# Side-chain changes in a nanobody against a LysR substrate-binding domain-containing protein

The target was a bacterial LysR substrate-binding domain-containing protein, and the sequence used may be one domain of it.

Target sequence: MIKAEFGMIDEIDPKKDYSAYEPQNYHCIAIDDDLYLNAWWPKLLLMQTYFHSLDHPSQALARHGVTLIPPRSLPAFQEIVLSDRRINQDDQLVDLALKIQAAIDNQKFMIHYGV

Starting nanobody (VHH): QVQLVEYGGGSVQAGGYLRLSCVASGSISSFYRVGWYRQAPGKERELVASIRNDGSINYADSVKGRFTISRDNAKNTVYLQMNSLKPEDTAVYYCAALSVGGTIKRYWGQGTQVTVSS

The predicted pose of the binder on its target:
């Protein structure tokens, strides 16, 4: 089972390269990539993000490496998660929705680690 | 603020039954998802059963066919009927509600003990 990881950055550093693998620093949770993120891919392509650092604007989630998800894109991400009916049986999706909401409420970036 | 209170826990012998109630202080029909969880000593909390606002229902494999979740909107209550109880069902049972109106938040009850003796 391939897992993606999602965390929250307390204070984004506009000069930092976030490509180092340090998920414990961001309180990451794991989501099944091949069950959920792969299925969401057409909608994720519409989301504005950054790969590795704020110098690299991009879309969707990086297949390999790090994605930074700005607060302005988190409502779209939340809608994708809440639209998946499997949230009724899988607390991975509930936990993700709650983490996205915390980031929205506190205007924080989220960080995503791809495979 | 939403408050959830669980009722109906207790001790029964294996093969017995119990019905748990989760009473909400607000309208239960407004919750996106209400679930029953359980936590045995030394184990992680696990989802047992859940009901969505569209009426769809889910059960953990370990309780399928034995447990039934239902709701009564007039009483602001979600029930868990537990039949054919096993010692492995011994745990503290919690209800939790996920609200998505406005901000997204999960509310937990304080829990009720269920003990199944062999």
């Amino acid at each position: 089972m391939i897992k993606a990881e999602f965390g929250m950055i307390d204070e984004i550093d506009p000069k930092k390269d976030y490509s180092a693998y340090e998920p414990q620093n961001y309180h990451c949770i794991a989501i099944d990539d091949d069950l959920y993120l792969n299925a969401w891919w057409p909608k994720l392509l519409l989301m504005q993000t950054y790969f590795h650092s704020l110098d690299h604007p991009s879309q969707a989630l990086a297949r390999h490496g790090v994605t930074l998800i700005p607060p302005r894109s988190l409502p779209a991400f939340q809608e994708i998660v809440l639209s998946d009916r499997r949230i009724n049986q899988d607390d991975q999706l509930v936990d993700l929705a709650l983490k996205i909401q915390a980031a929205i409420d506190n205007q924080k970036f989220m960080i995503h680690y791809g495979v | 603020q939403v408050q959830l209170v669980e009722y109906g826990g207790g001790s029964v012998q294996a093969g017995g039954y119990l019905r748990l109630s989760c009473v909400a202080s607000g309208s239960i029909s407004s919750f996106y998802r209400v679930g029953w969880y359980r936590q045995a000593p030394g184990k992680e909390r696990e989802l047992v059963a859940s009901i969505r606002n569209d009426g769809s229902i889910n059960y953990a494999d370990s309780v399928k066919g034995r447990f039934t979740i239902s709701r009564d909107n007039a009483k602001n209550t979600v029930y868990l009927q537990m039949n054919s109880l096993k010692p492995e069902d011994t745990a503290v049972y919690y209800c939790a509600a996920l609200s998505v109106g406005g901000t997204i938040k999960r509310y937990w009850g304080q829990g009720t003990q269920v003990t199944v003796s062999s």

The site was a mostly helical stretch of the target from Q78 to D105, mixing nonpolar residues (L82, I87, V94, L98), amides (N88, Q89, Q101) and charges (R85, D91, D95). Numbering runs sequentially along each chain, not by an antibody scheme. All structures and binding effects here were predicted by computation, not measured.

Each candidate was made by changing the current lead, initially the starting nanobody, and was compared with it.

## 1. L98→Y and I104→H

With L98→Y and I104→H in CDR3, the binder was predicted to bind less readily. Binder L98 had packed on target V94, and I104 on target Q78, L82 and Q101. The candidate had no reliable pose and was dropped. Bulkier, more polar rings may have fitted poorly, but neither change could be blamed alone.

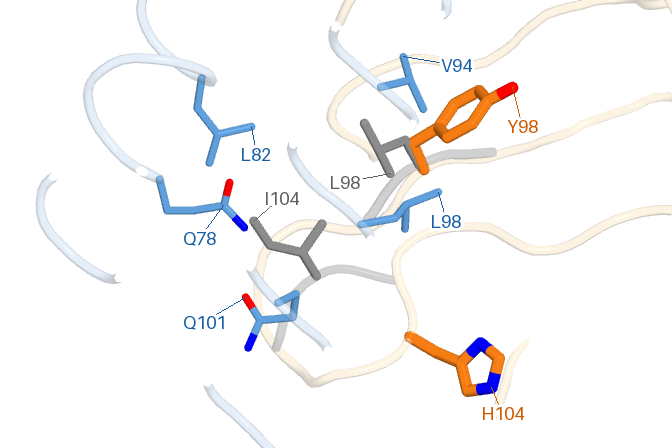
L98→Y and I104→H laid onto the earlier pose near target Q78, L82, V94 and Q101, with old side chains gray, new ones orange and target residues blue. Here and below, any dashes link polar atoms that lie close in one sampled model; the description keeps to bonds found in a majority of the models.

## 2. I104→G

Placed in the current lead, I104→G seemed unfavorable to predicted binding, and no dependable pose emerged. Glycine removed the side chain that had rested on target Q78, L82 and Q101, and probably loosened CDR3 as well. Isoleucine stayed.

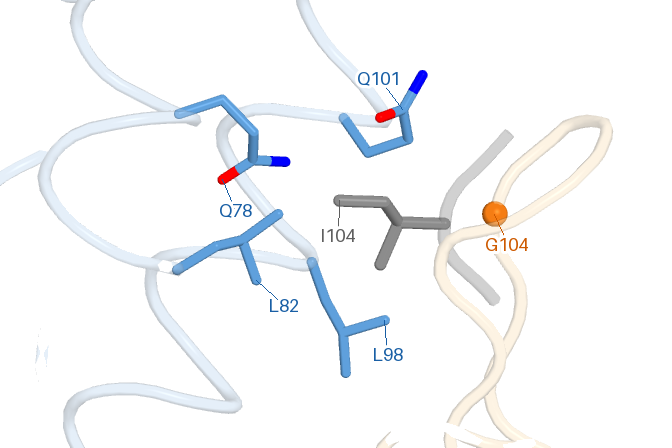
I104→G laid onto the earlier pose beside target Q78, L82, L98 and Q101.

## 3. R33→Y and N58→M

The variant with R33→Y in CDR1 and N58→M in CDR2 probably bound worse, by prediction, and could not be placed with confidence. Binder R33 had formed a salt bridge with target D91, hydrogen-bonded to the N88 backbone and packed on N88 and V94. Binder N58 had touched target Q89. Tyrosine cannot supply arginine's charge, although methionine might also have contributed. Neither was kept.

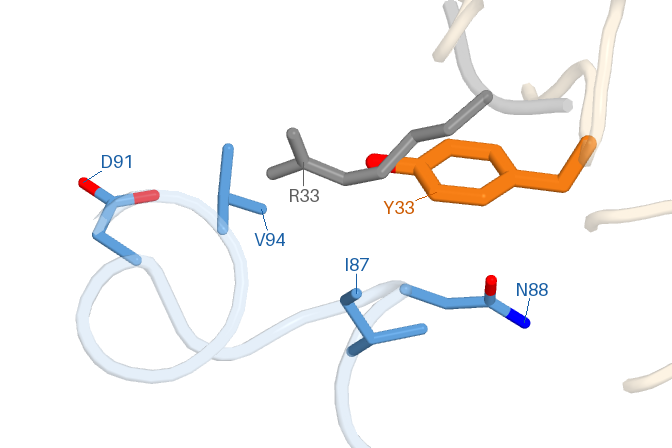
R33→Y near target I87, N88, D91 and V94.

## 4. R106→Y

The R106→Y variant was expected to bind less tightly than the current lead and was set aside. This CDR3 arginine had laid its long chain across target V94 and L98 and paired its charge with D95. Tyrosine's pose was uncertain, but a neutral ring could at best have replaced the packing.

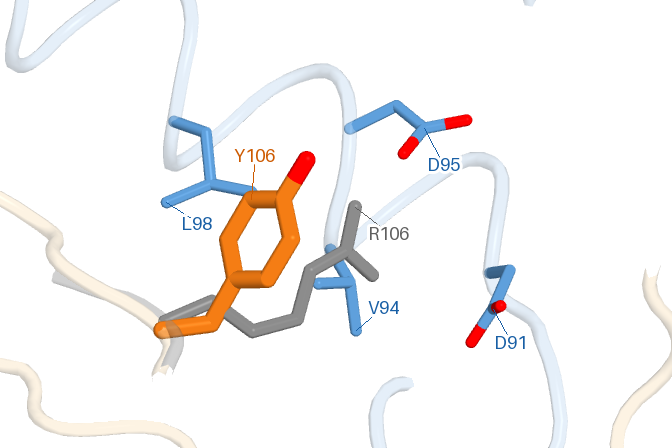
R106→Y laid onto the earlier pose near target D91, V94, D95 and L98.

## 5. R33→W and T103→N

With R33→W and T103→N, the modelled grip was worse, and the pose was unresolved. Tryptophan could not reproduce the salt bridge to target D91. In CDR3, asparagine replaced a threonine that had packed on target Q101 and hydrogen-bonded to Q101 and D105. Either change could have been responsible, and both were discarded.

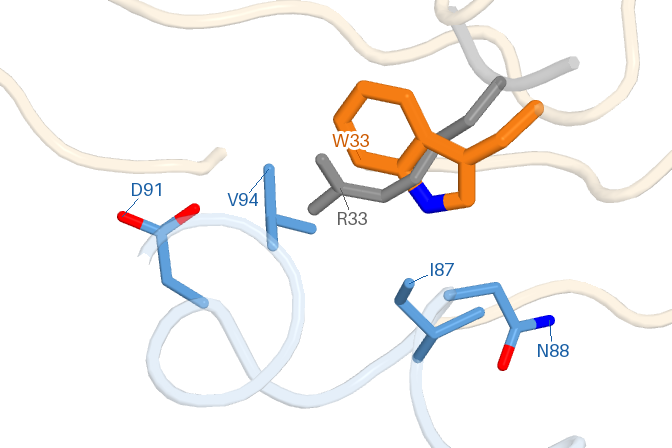
R33→W beside target I87, N88, D91 and V94.

## 6. S56→Y and V100→D

Carrying S56→Y in CDR2 and V100→D in CDR3, the binder was computed to engage the target less readily. Binder S56 had made a backbone hydrogen bond to target N88, and V100 had packed on target L82. A charge against leucine could be costly, as could tyrosine's bulk, but no trustworthy pose clarified this. The lead was unchanged.

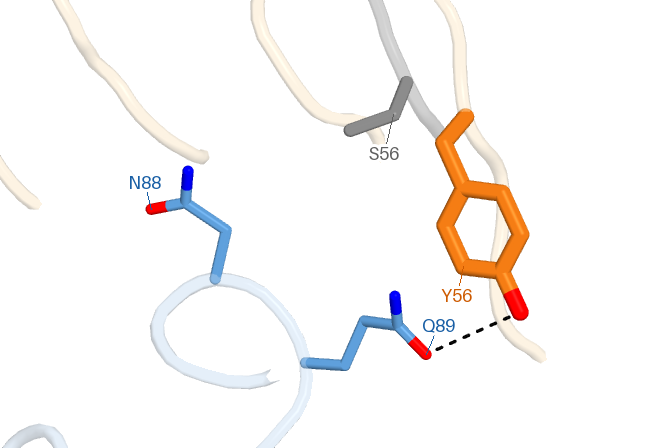
S56→Y near target N88 and Q89.

## 7. R106→H

R106→H appeared to weaken predicted binding, leaving no convincing pose, so arginine stayed. Histidine is shorter and mostly uncharged at neutral pH. Together with the tyrosine result, this suggested that the position needed both reach across target V94 and L98 and a positive charge for D95.

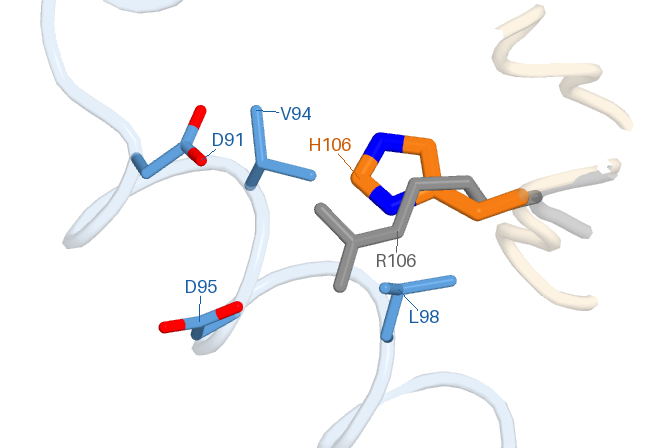
R106→H laid onto the earlier pose beside target D91, V94, D95 and L98.

## 8. R33→H and N58→S

The variant with R33→H and N58→S was likely a worse binder in the model and was dropped without a settled pose. Histidine probably could not maintain the salt bridge to target D91, and serine offered less to pack on target Q89. Like the tyrosine and tryptophan before it, this replacement of R33 came with a second change, so the case for arginine remained indirect.

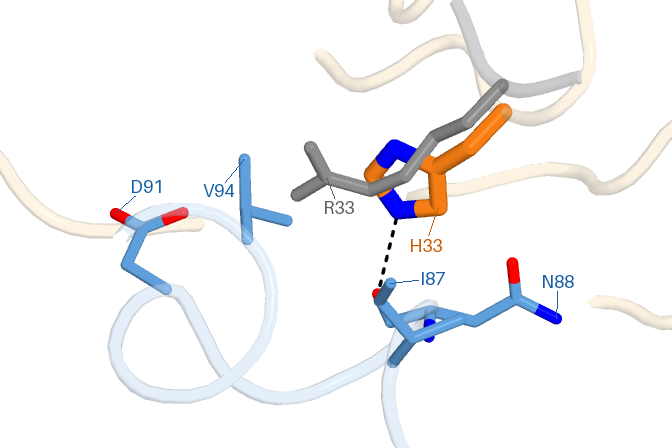
R33→H near target I87, N88, D91 and V94.

## 9. T103→V

The T103→V variant was predicted to hold the target less tightly, and its placement was uncertain. Valine has nearly threonine's shape but lacks the hydroxyl, which pointed to the hydrogen bonding with target Q101 and D105 as the likely loss. Threonine was retained.

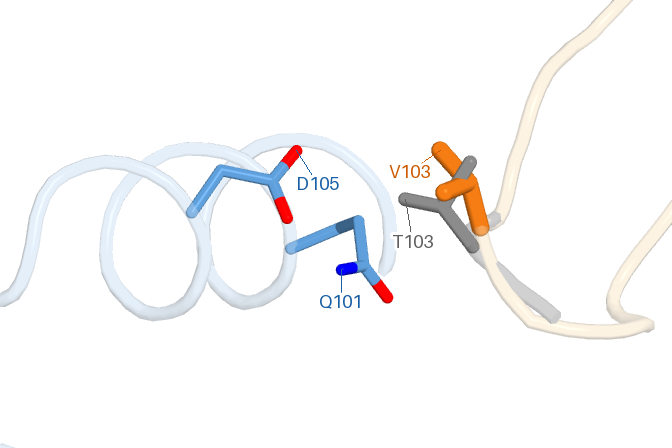
T103→V beside target Q101 and D105.

## 10. I104→P

With I104→P, the computed grip weakened, and no firm pose was found. Proline constrains the backbone and removes its amide hydrogen, so it may have distorted the part of CDR3 that met target Q78, L82 and Q101. It was not carried forward.

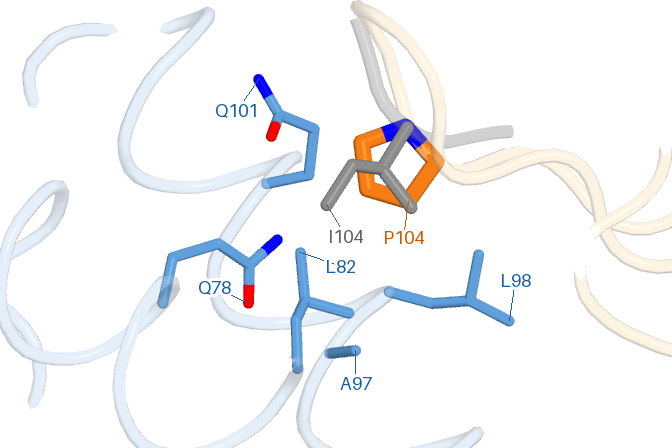
I104→P among target Q78, L82, A97, L98 and Q101.

## 11. N58→T

Given N58→T alone, the binder was expected to bind less readily, and asparagine stayed. The only starting contact had been packing on target Q89, and with no reliable new pose the contacts did not explain the loss. The result did show that position 58 could have contributed in the earlier paired changes.

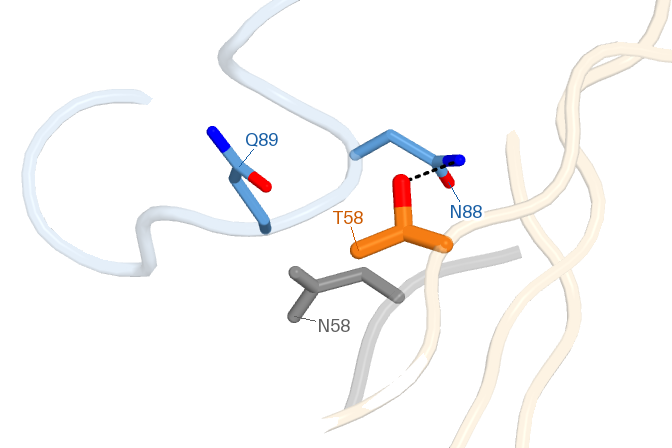
N58→T near target N88 and Q89.

## 12. R52→L

In CDR2, R52→L appeared strongly favorable to predicted binding, and this candidate became the current lead. Binder R52 had packed on target R85 and N88, bringing two positive charges close together. Leucine kept that packing, added target I87 and made a backbone hydrogen bond to N88. Relief of charge repulsion, with a nonpolar side chain preserving the fit, was the likely reason.

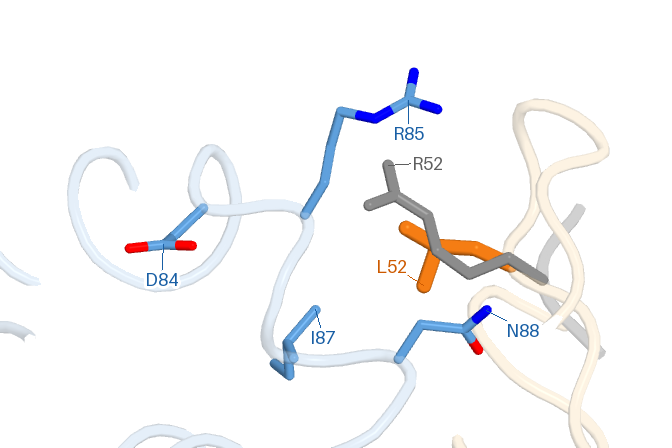
R52→L beside target D84, R85, I87 and N88.

## 13. Y32→L and S56→N

The variant with Y32→L in CDR1 and S56→N in CDR2 probably bound better, as modelled, and both changes were carried forward. Leucine kept tyrosine's packing on target L82 and I87 but gave up its hydrogen bond to the L82 backbone. Asparagine kept serine's backbone hydrogen bond to target N88, added a second hydrogen bond to it and packed on R85. Binder N58 lost a contact with target N88. The extra contacts at position 56 may have helped, but neither change was tested alone.

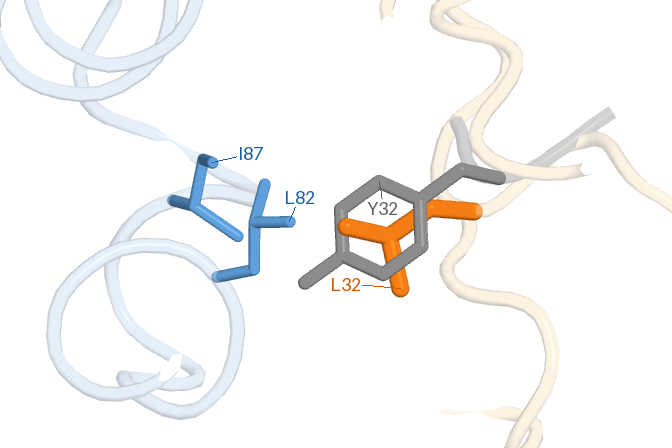
Y32→L against target L82 and I87.

## 14. I104→V

The I104→V variant was expected to bind more tightly and became the current lead. In the previous lead, isoleucine had packed on target L82 and Q101, whereas valine touched only Q101, so the contacts did not explain the gain. Unlike glycine or proline, valine kept a branched nonpolar side chain, and its smaller size may have let CDR3 settle more comfortably.

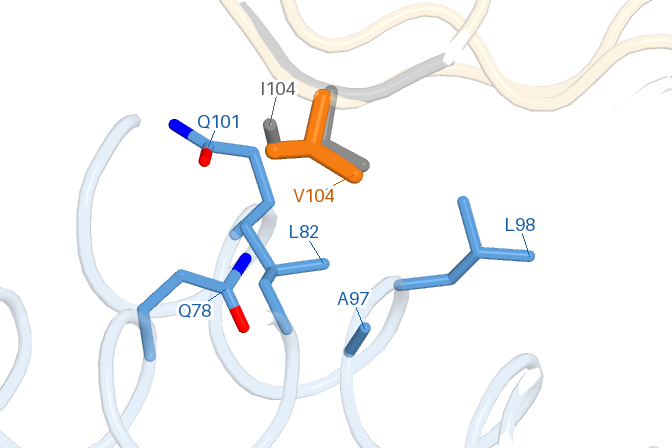
I104→V among target Q78, L82, A97, L98 and Q101.

## 15. L52→F

With L52→F, the predicted grip was far worse, so leucine stayed. Leucine had packed on target R85 and N88, while phenylalanine packed on I87 and N88. Nearby, binder N56 lost its packing on target R85 and its side-chain hydrogen bond to N88. Removing the charge at position 52 was apparently not sufficient, as the larger ring seemed to disturb how CDR2 sat.

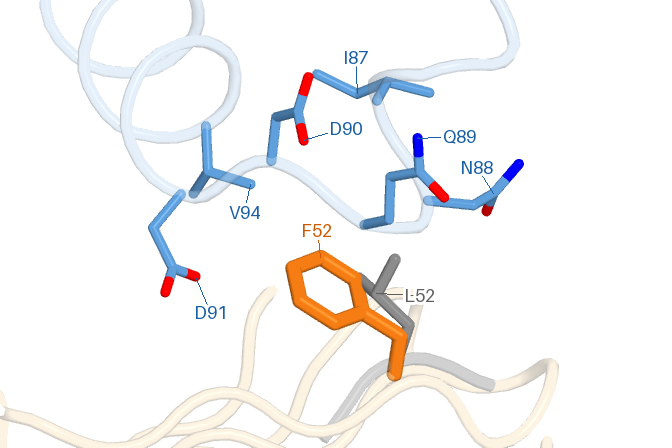
L52→F near target I87, N88, Q89 and D91, with the old binder laid onto the new pose.

## 16. V104→N

Bearing V104→N, the binder was computed to bind much less readily, and valine was kept. Asparagine preserved the packing on target Q101 and added hydrogen bonds to Q78 and Q101. Binder R33 also gained one to the target N88 backbone, but binder T103 lost its bond to Q101. The new bonds may not have repaid that loss and the cost of stripping water from an amide.

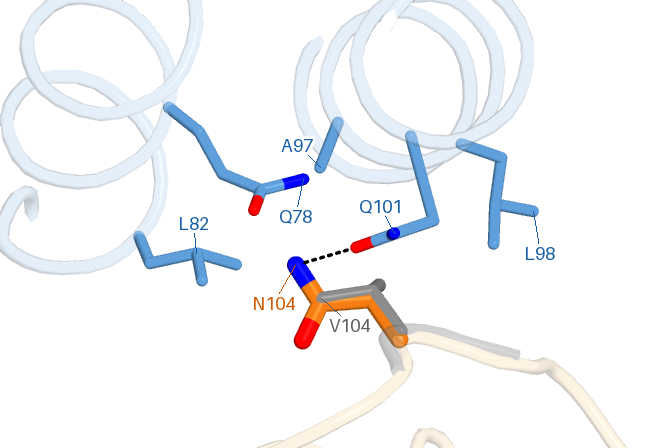
V104→N among target Q78, L82, A97, L98 and Q101.

## 17. L98→R

L98→R seemed highly unfavorable to predicted binding and was not adopted. Binder L98 had packed on target V94 and L98, and the candidate had no credible pose. This nonpolar patch probably offered little to a charged group, and the earlier paired change to tyrosine was also consistent with a preference for leucine.

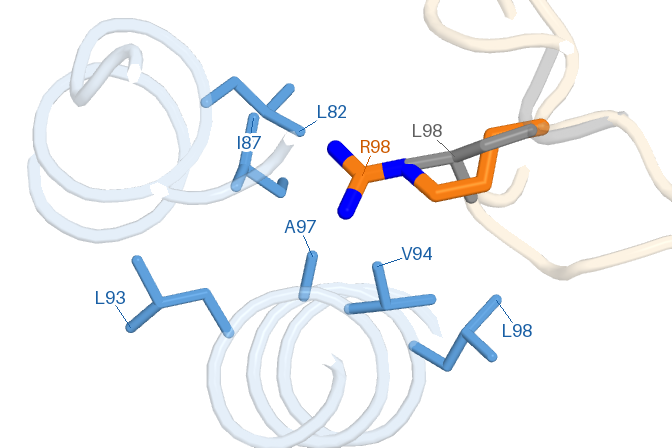
L98→R laid onto the earlier pose near target L82, I87, V94 and L98.

## What this target wants from a binder

The best design was candidate 14, carrying Y32→L, R52→L, S56→N and I104→V. It had a confidently modelled interface and was predicted to bind far better than the starting nanobody.

Final sequence: QVQLVEYGGGSVQAGGYLRLSCVASGSISSFLRVGWYRQAPGKERELVASILNDGNINYADSVKGRFTISRDNAKNTVYLQMNSLKPEDTAVYYCAALSVGGTVKRYWGQGTQVTVSS

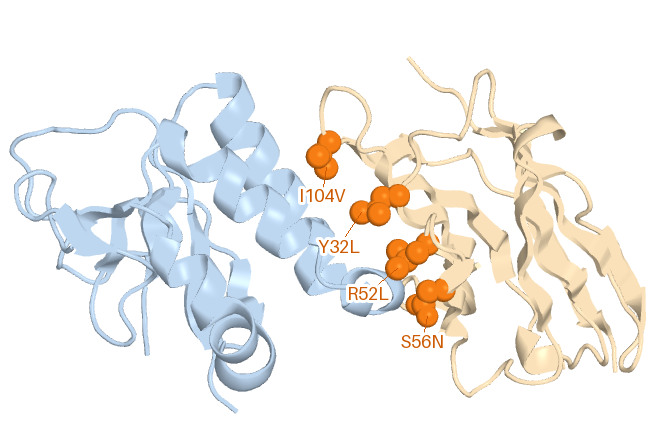
The final complex, with the target pale blue, the binder pale orange and side chains that differ from the start as orange spheres.

The predictions favored charges matched to their neighbors. Binder R106 paired with target D95, and R33 with D91, though R33 was never changed alone. Beside target R85, which formed a salt bridge with binder D54, position 52 did best with leucine and worse with a like charge or an aromatic ring.

They also favored modest aliphatic side chains along the helices: binder L32 and V100 on target L82, binder L98 on target V94 and L98, and binder V104 on target Q101. Positions 32 and 100 were changed only in pairs, so their support was weaker.

Small polar side chains served elsewhere, with binder N56 hydrogen-bonding to target N88, T103 to Q101, and N58 resting on Q89. Binder Y37, L47 and S50 contacted target D91, Q89 and N88, respectively, but were never varied.

The predictions argued against rings at 106, arginine at 98, threonine at 58, loss of the hydroxyl at 103, and glycine, proline or asparagine at 104, where even added hydrogen bonds did not make a better design.